An antibody Fv against a helix-turn-helix protein

Our target is a helix-turn-helix domain-containing protein from Alphaproteobacteria, possibly just one domain of it. Every structure and binding outcome here comes from computation, not measurement.

Target sequence: MGAAARGRSDIQAEYLTPEQVAKLTGFSPKALESRRYKGTGPKCHRIGRRVRYHIDDVRAWIESGGAPR

Starting design: VH: QVQLQQSGAELVKPGASVKLSCTPSGFTFTDNLIQWVKQRPEQGLEWIGRIIPYDGDTKYDPKFQGKATITADTSSNTAYLQLSSLTSEDTAVYYCASPDPSLGDMRIIAYWGQGTTVTVSS VL: DIEMTQSPSSLGVSVGEKVTMSCKSSQNLYDSYLRKNFLAWYQQKPGQSPKLLIYWASRRASGVPDRFTGTGSGTDFTLTISSVKAEDLAVYYCQQYYYSSSTFGAGTKLELK

The predicted pose of the binder on its target:
Amino acid sequence: MGAAARGRSDIQAEYLTPEQVAKLTGFSPKALESRRYKGTGPKCHRIGRRVRYHIDDVRAWIESGGAPR
Amino acid sequence: QVQLQQSGAELVKPGASVKLSCTPSGFTFTDNLIQWVKQRPEQGLEWIGRIIPYDGDTKYDPKFQGKATITADTSSNTAYLQLSSLTSEDTAVYYCASPDPSLGDMRIIAYWGQGTTVTVSS
Amino acid sequence: DIEMTQSPSSLGVSVGEKVTMSCKSSQNLYDSYLRKNFLAWYQQKPGQSPKLLIYWASRRASGVPDRFTGTGSGTDFTLTISSVKAEDLAVYYCQQYYYSSSTFGAGTKLELK
């Protein structure tokens, strides 16, 4: 009985979609997109036409307080 | 400098409704999130819910389902809390609150408004 | 439903004294994927709005003095003030922000003896 309590823990892939990152961090997908454009969000990668985030880059971003390294 | 300006005190009768406003400045309204928190006299903080102004998405604590309605108007950069069917238990200070996105989570409350006192008097 | 239990409800102290207060969550706040505890501490002085002190369980917000320290993980968290000053008289609230509804503890009131 932990589905709602485990919503963020359902994400286990090394690469995350913008929607998954938004869920983990409380950002709306639009807010995350704005940060991608401004260069103030987690480092991202384009795989084809899709955006992906590696979990290591998300963690590093949180540790930096959102500042680029 | 983020500031959250809230509307003035309200004195209302039981059974009525009231609509409180919160107008932030110093951040992009549609990129952010507004939360509402209740504090009854001599009591602690209670999370009411939050809205994402970009798409109007809301979440509420179950205790406030049917009592509170949170909305946002992106043309005026203002969030609202409407309280219906007021009783003496709704007498409280109501805060709006917002994150600092640089802290890495939009649910962390970095900025608080000054609070709006609602008094429900028979 | 997540319960946040703070203890003690109030605490009398002298200036310069070390103070410790507890916050316990009914459910785990540690996310192994992000490696973070989703817990914050707030200070509310009389007549004022709350102020963020600590987030991620242990990280001080900007401008918060070094005497404030958050520790703990999982379900058990502690706020410590290493040497209390008169301006630290307040109610301290913990908050979980991991689950769909956020939850505050009932608060610990810090008073001068």

H: and L: mark the binder's heavy and light chains, and unprefixed residues belong to the target. Numbering is sequential along each chain.

At the start, CDR-H3 lies along Leu24 to Phe27, where a target helix gives way to a loop. CDR-H1 and CDR-H2 reach helical Ser34 and Lys30. The light chain covers a hydrophobic patch including Leu24, Ile55 and Ile62, while L:Lys36 and L:Arg59 form salt bridges with Glu63. Each trial mutates the working design, the best so far, and is compared with it.

We begin with H:D105N in CDR-H3, where the aspartate rests against Thr25. Does it leave predicted binding unchanged?

Result: No, predicted binding goes up, and this becomes the working design. The asparagine keeps the Thr25 contact and hydrogen-bonds to the Leu24 backbone, while H:Arg107 loses its bond there and H:Asp31 its bond to Ser34. The gain probably arises because an amide can donate to a backbone carbonyl, as a charged aspartate cannot.

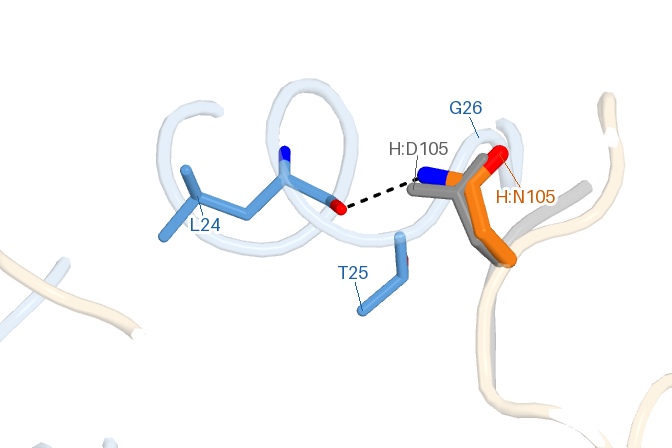
H:D105N beside Leu24, Thr25 and Gly26, with the old side chain gray, the new one orange and target residues blue. These views use one predicted model apiece and draw its polar contacts as dashes; a bond that most other predictions lack is treated as absent in the text.

In CDR-L1, L:Leu34 nestles against Leu24 and Ile62. True or false: with L:L34E, the binder is predicted to bind less well?

Result: True, far less well. No reliable placement on the target emerges. Burying a charge among hydrophobic side chains is probably too costly.

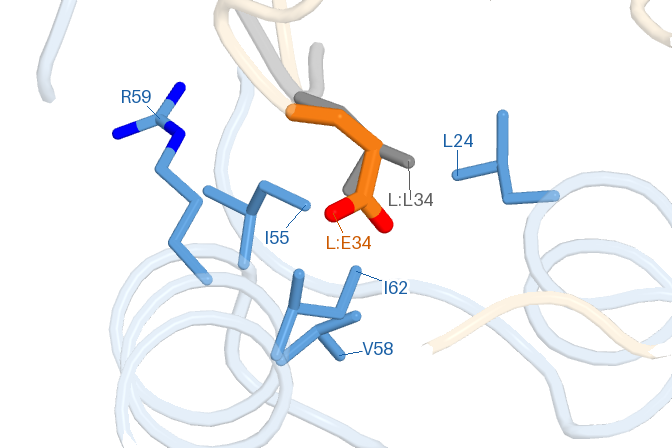
L:L34E overlaid on the earlier pose, with Leu24, Ile55 and Ile62.

L:L34Y offers Leu24 and Ile62 an aromatic ring instead. Is predicted binding better?

Result: No, much worse. The tyrosine touches Leu24 and Ile55 but leaves Ile62, and the binder shifts, pulling H:Asn105 off Thr25. The ring seems too bulky for this site.

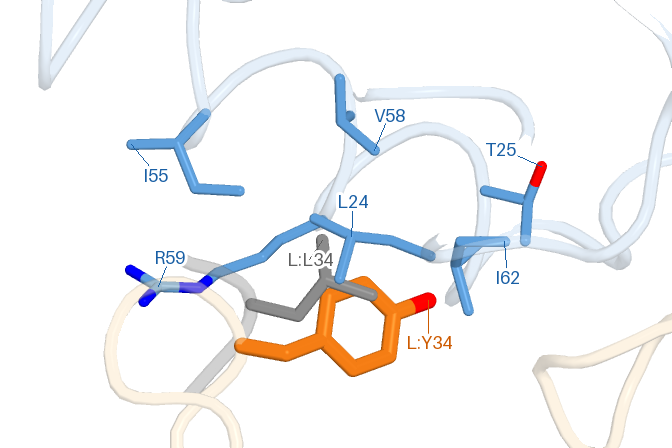
L:L34Y among Leu24, Ile55, Val58 and Ile62.

H:Ser102 in CDR-H3 lies against Gly65, in a target loop. Does H:S102T help or harm predicted binding?

Result: Neither, really, so serine stays. Threonine makes the same contact, and its extra methyl apparently adds little.

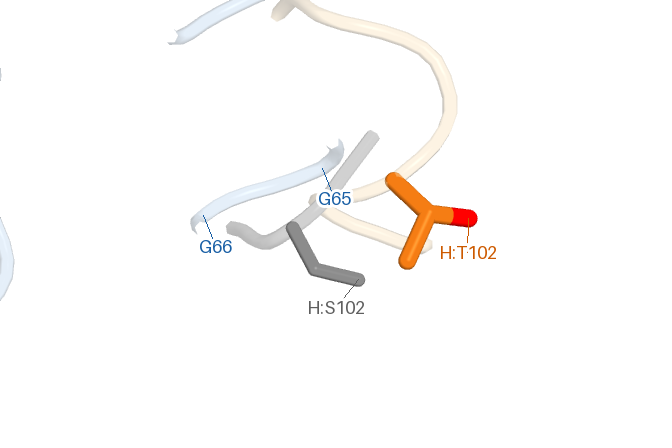
H:S102T next to Gly65 and Gly66.

Nearby, H:Met106 makes a backbone-to-backbone hydrogen bond with Thr25 and leans on Gly26 and Phe27. Rank H:M106S against the working design: which is predicted to bind more strongly?

Result: The working design. Serine keeps those contacts and even adds a hydrogen bond to the Gly26 backbone, so the contacts alone do not explain the drop. Perhaps methionine's longer nonpolar chain covers the loop better.

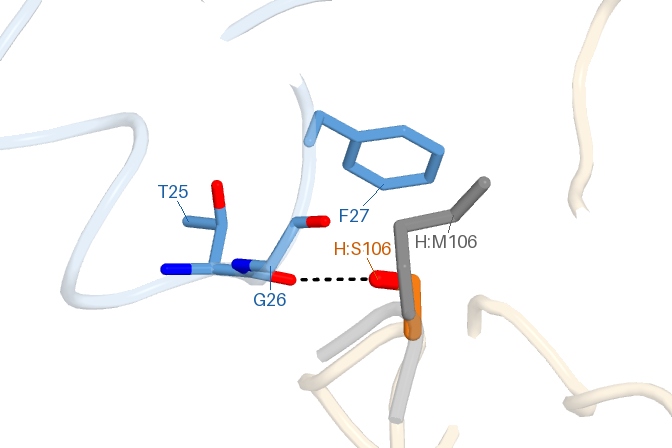
H:M106S with Thr25, Gly26 and Phe27.

L:L34F replaces the leucine touching Leu24 and Ile62 with a wholly nonpolar ring. Does it weaken or strengthen the modelled association?

Result: It weakens it greatly. Phenylalanine meets Leu24, Ile55 and Val58, but the binder moves, and L:Lys36 and L:Arg59 lose their salt bridges to Glu63. Since tyrosine fares similarly, ring shape is a likelier cause than the hydroxyl.

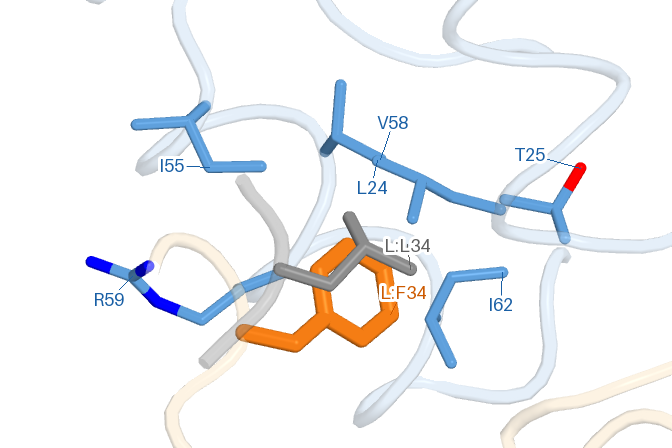
L:L34F near Leu24, Ile55, Val58 and Ile62.

L:L34Q presents an uncharged, flexible amide to Leu24 and Ile62. Does predicted binding stay the same?

Result: No, it falls steeply. As with glutamate, the binder finds no convincing position. Polarity, even without charge, appears to suit this patch poorly.

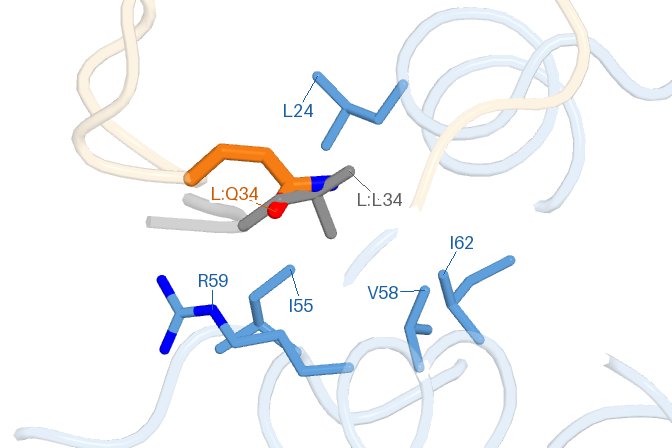
L:L34Q superimposed on the earlier pose, with Leu24, Ile55 and Ile62.

H:Pro101 in CDR-H3 contacts Phe27. True or false: H:P101Y lowers predicted binding?

Result: False; it is about as good, and proline stays. The tyrosine only grazes Arg35 and Gly65, while H:Tyr54 gains contact with Ala31. Proline's own contact appears dispensable.

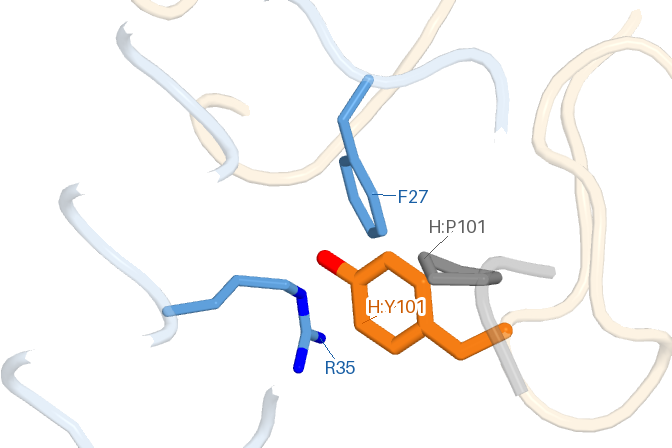
H:P101Y with Phe27 and Arg35.

H:S102V removes the hydroxyl from the residue facing Gly65. Is the binder predicted to bind better?

Result: No, about the same, and we keep serine. Valine also sits against Gly65, suggesting that a small side chain serves here whether polar or not.

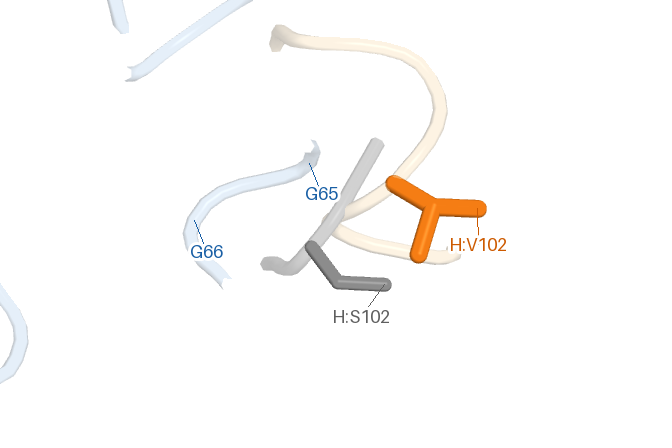
H:S102V beside Gly65 and Gly66.

In CDR-H1, H:Asn32 has no persistent contact with the target. Is H:N32D expected to help or harm binding?

Result: It helps in the prediction and joins the working design. The aspartate lies against Arg69, the target's terminal residue, and forms a salt bridge with it. H:Phe27 also meets Arg69, while H:Asp31 gains contact with the target's Phe27 and a salt bridge to Arg35. Charge pairing probably anchors CDR-H1 on this basic surface.

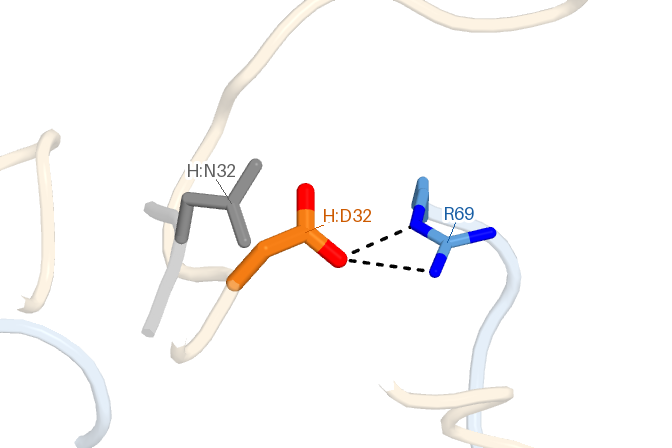
H:N32D with Arg69.

H:Asn105 bonds to the Leu24 backbone and touches Thr25. Which is predicted to bind more strongly, H:N105L or the working design?

Result: The working design, by a wide margin. Leucine contacts Ile62 instead, the binder repositions, and CDR-H1 loses packing against Arg69 and the target's Phe27. Though similar in size to asparagine, leucine has no side-chain donor, which likely explains the loss.

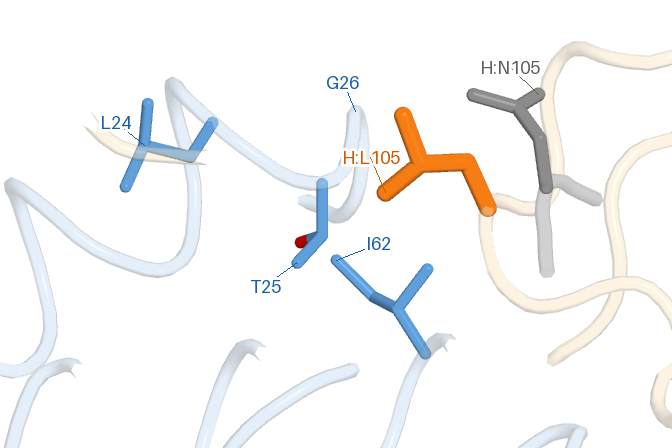
H:N105L with Leu24, Thr25, Gly26 and Ile62.

L:Phe38 in CDR-L1 presses on Leu24. Does L:F38N weaken or strengthen the predicted association?

Result: It weakens it. Asparagine makes no lasting target contact, L:Asp31 comes off Leu24, and H:Asp32 stops packing against Arg69. A polar group may support this part of the light chain less well.

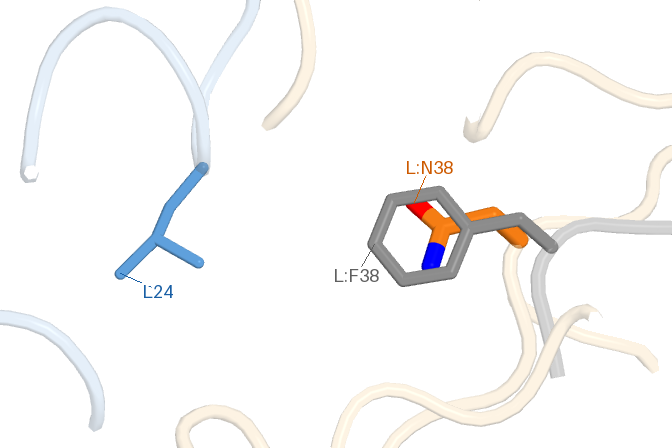
L:F38N near Leu24.

H:M106P alters the residue that bonds to Thr25 through its backbone and covers Gly26 and Phe27. Is predicted binding unchanged?

Result: No, it drops sharply. Proline still touches Gly26 and Phe27, but it has no backbone NH, and the Thr25 bond disappears. The binder shifts and CDR-H1 loses packing on Arg69, although H:Asp31 finds Ser34 and Lys38. Serine keeps the backbone bond and costs less, which suggests that the bond helps hold CDR-H3 in place.

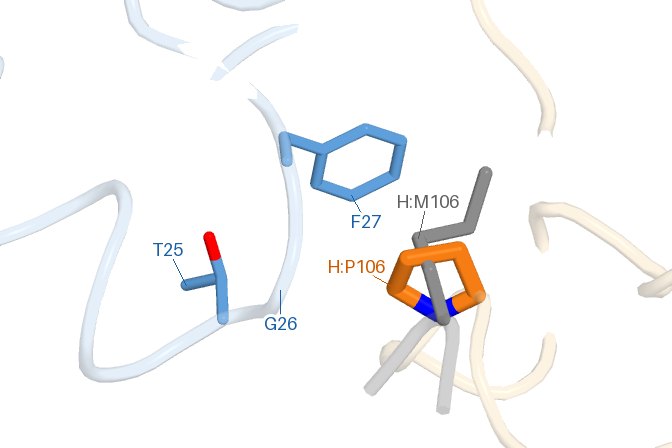
H:M106P alongside Thr25, Gly26 and Phe27.

H:Asp31 touches the target's Phe27 and Ala31 and pairs with Arg35. True or false: with H:D31Y, predicted binding is poorer?

Result: False; it holds roughly level, and aspartate stays. Tyrosine lies along helical Lys30, Ala31 and Ser34. That packing may offset the lost salt bridge and some lost contacts in CDR-H1 and CDR-H2.

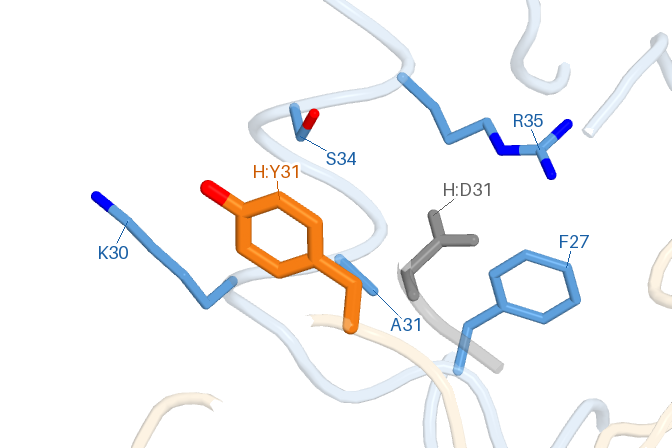
H:D31Y with the target's Phe27, Lys30, Ala31, Ser34 and Arg35.

L:F38L swaps the ring against Leu24 for a smaller hydrophobic group. Does the binder do better in the prediction?

Result: No, about the same, so phenylalanine remains. Like asparagine, leucine has no steady hold on the target, and H:Asp32 again loses its packing on Arg69, so neither loss explains the difference between them. Nonpolar character may be what counts, or new CDR-L1 contacts with Gln12 may compensate.

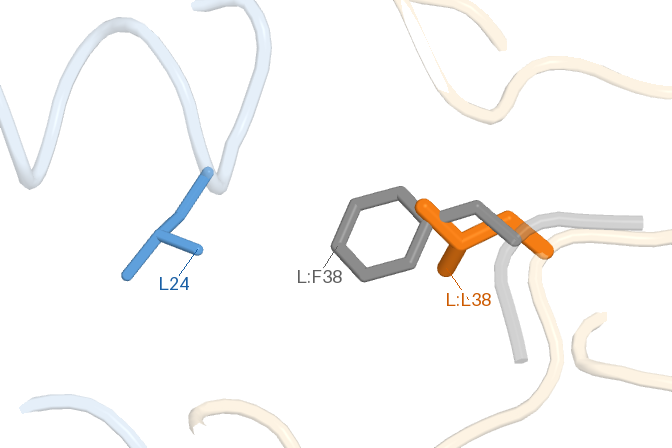
L:F38L beside Leu24.

H:N105E puts a longer, acidic side chain where asparagine meets the Leu24 backbone and Thr25. Does it help or harm modelled binding?

Result: It harms it severely. Glutamate merely brushes those residues, the binder moves, and CDR-H1 loses packing on Arg69, even as H:Arg107 regains the Leu24 backbone. The missing donor probably matters, and the extra length may explain why the pose shifts.

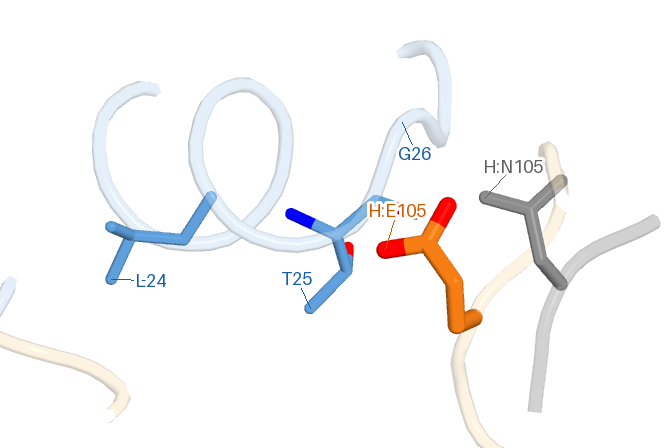
H:N105E with Leu24, Thr25 and Gly26.

The best design overall carries H:D105N and H:N32D. It is predicted to bind far better than the start, with moderate confidence in the modelled interface.

Final design: VH: QVQLQQSGAELVKPGASVKLSCTPSGFTFTDDLIQWVKQRPEQGLEWIGRIIPYDGDTKYDPKFQGKATITADTSSNTAYLQLSSLTSEDTAVYYCASPDPSLGNMRIIAYWGQGTTVTVSS VL: DIEMTQSPSSLGVSVGEKVTMSCKSSQNLYDSYLRKNFLAWYQQKPGQSPKLLIYWASRRASGVPDRFTGTGSGTDFTLTISSVKAEDLAVYYCQQYYYSSSTFGAGTKLELK

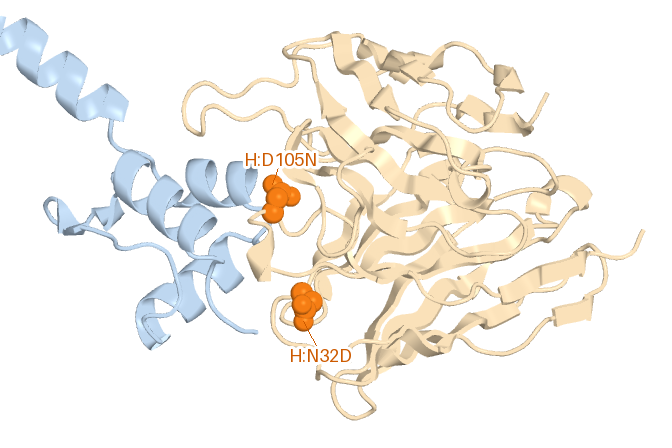
The final complex, with the target pale blue, the binder pale orange and side chains that differ from the start as orange spheres.

So what does this target want? Along the helix end and loop from Leu24 to Phe27, the predictions favor a short, neutral donor, asparagine, at H:105, and methionine with its free backbone NH at H:106. On the patch around Leu24 and Ile62 they favor leucine at L:34, with a nonpolar residue at L:38. Arg69 is best met by aspartate at H:32. The light chain's salt bridges to Glu63 persist in the best design, though no trial tests them directly, while H:31, H:101 and H:102 tolerate the changes tried.

The predictions argue against aromatic or polar side chains at L:34, acids or leucine at H:105, serine and especially proline at H:106, and asparagine at L:38.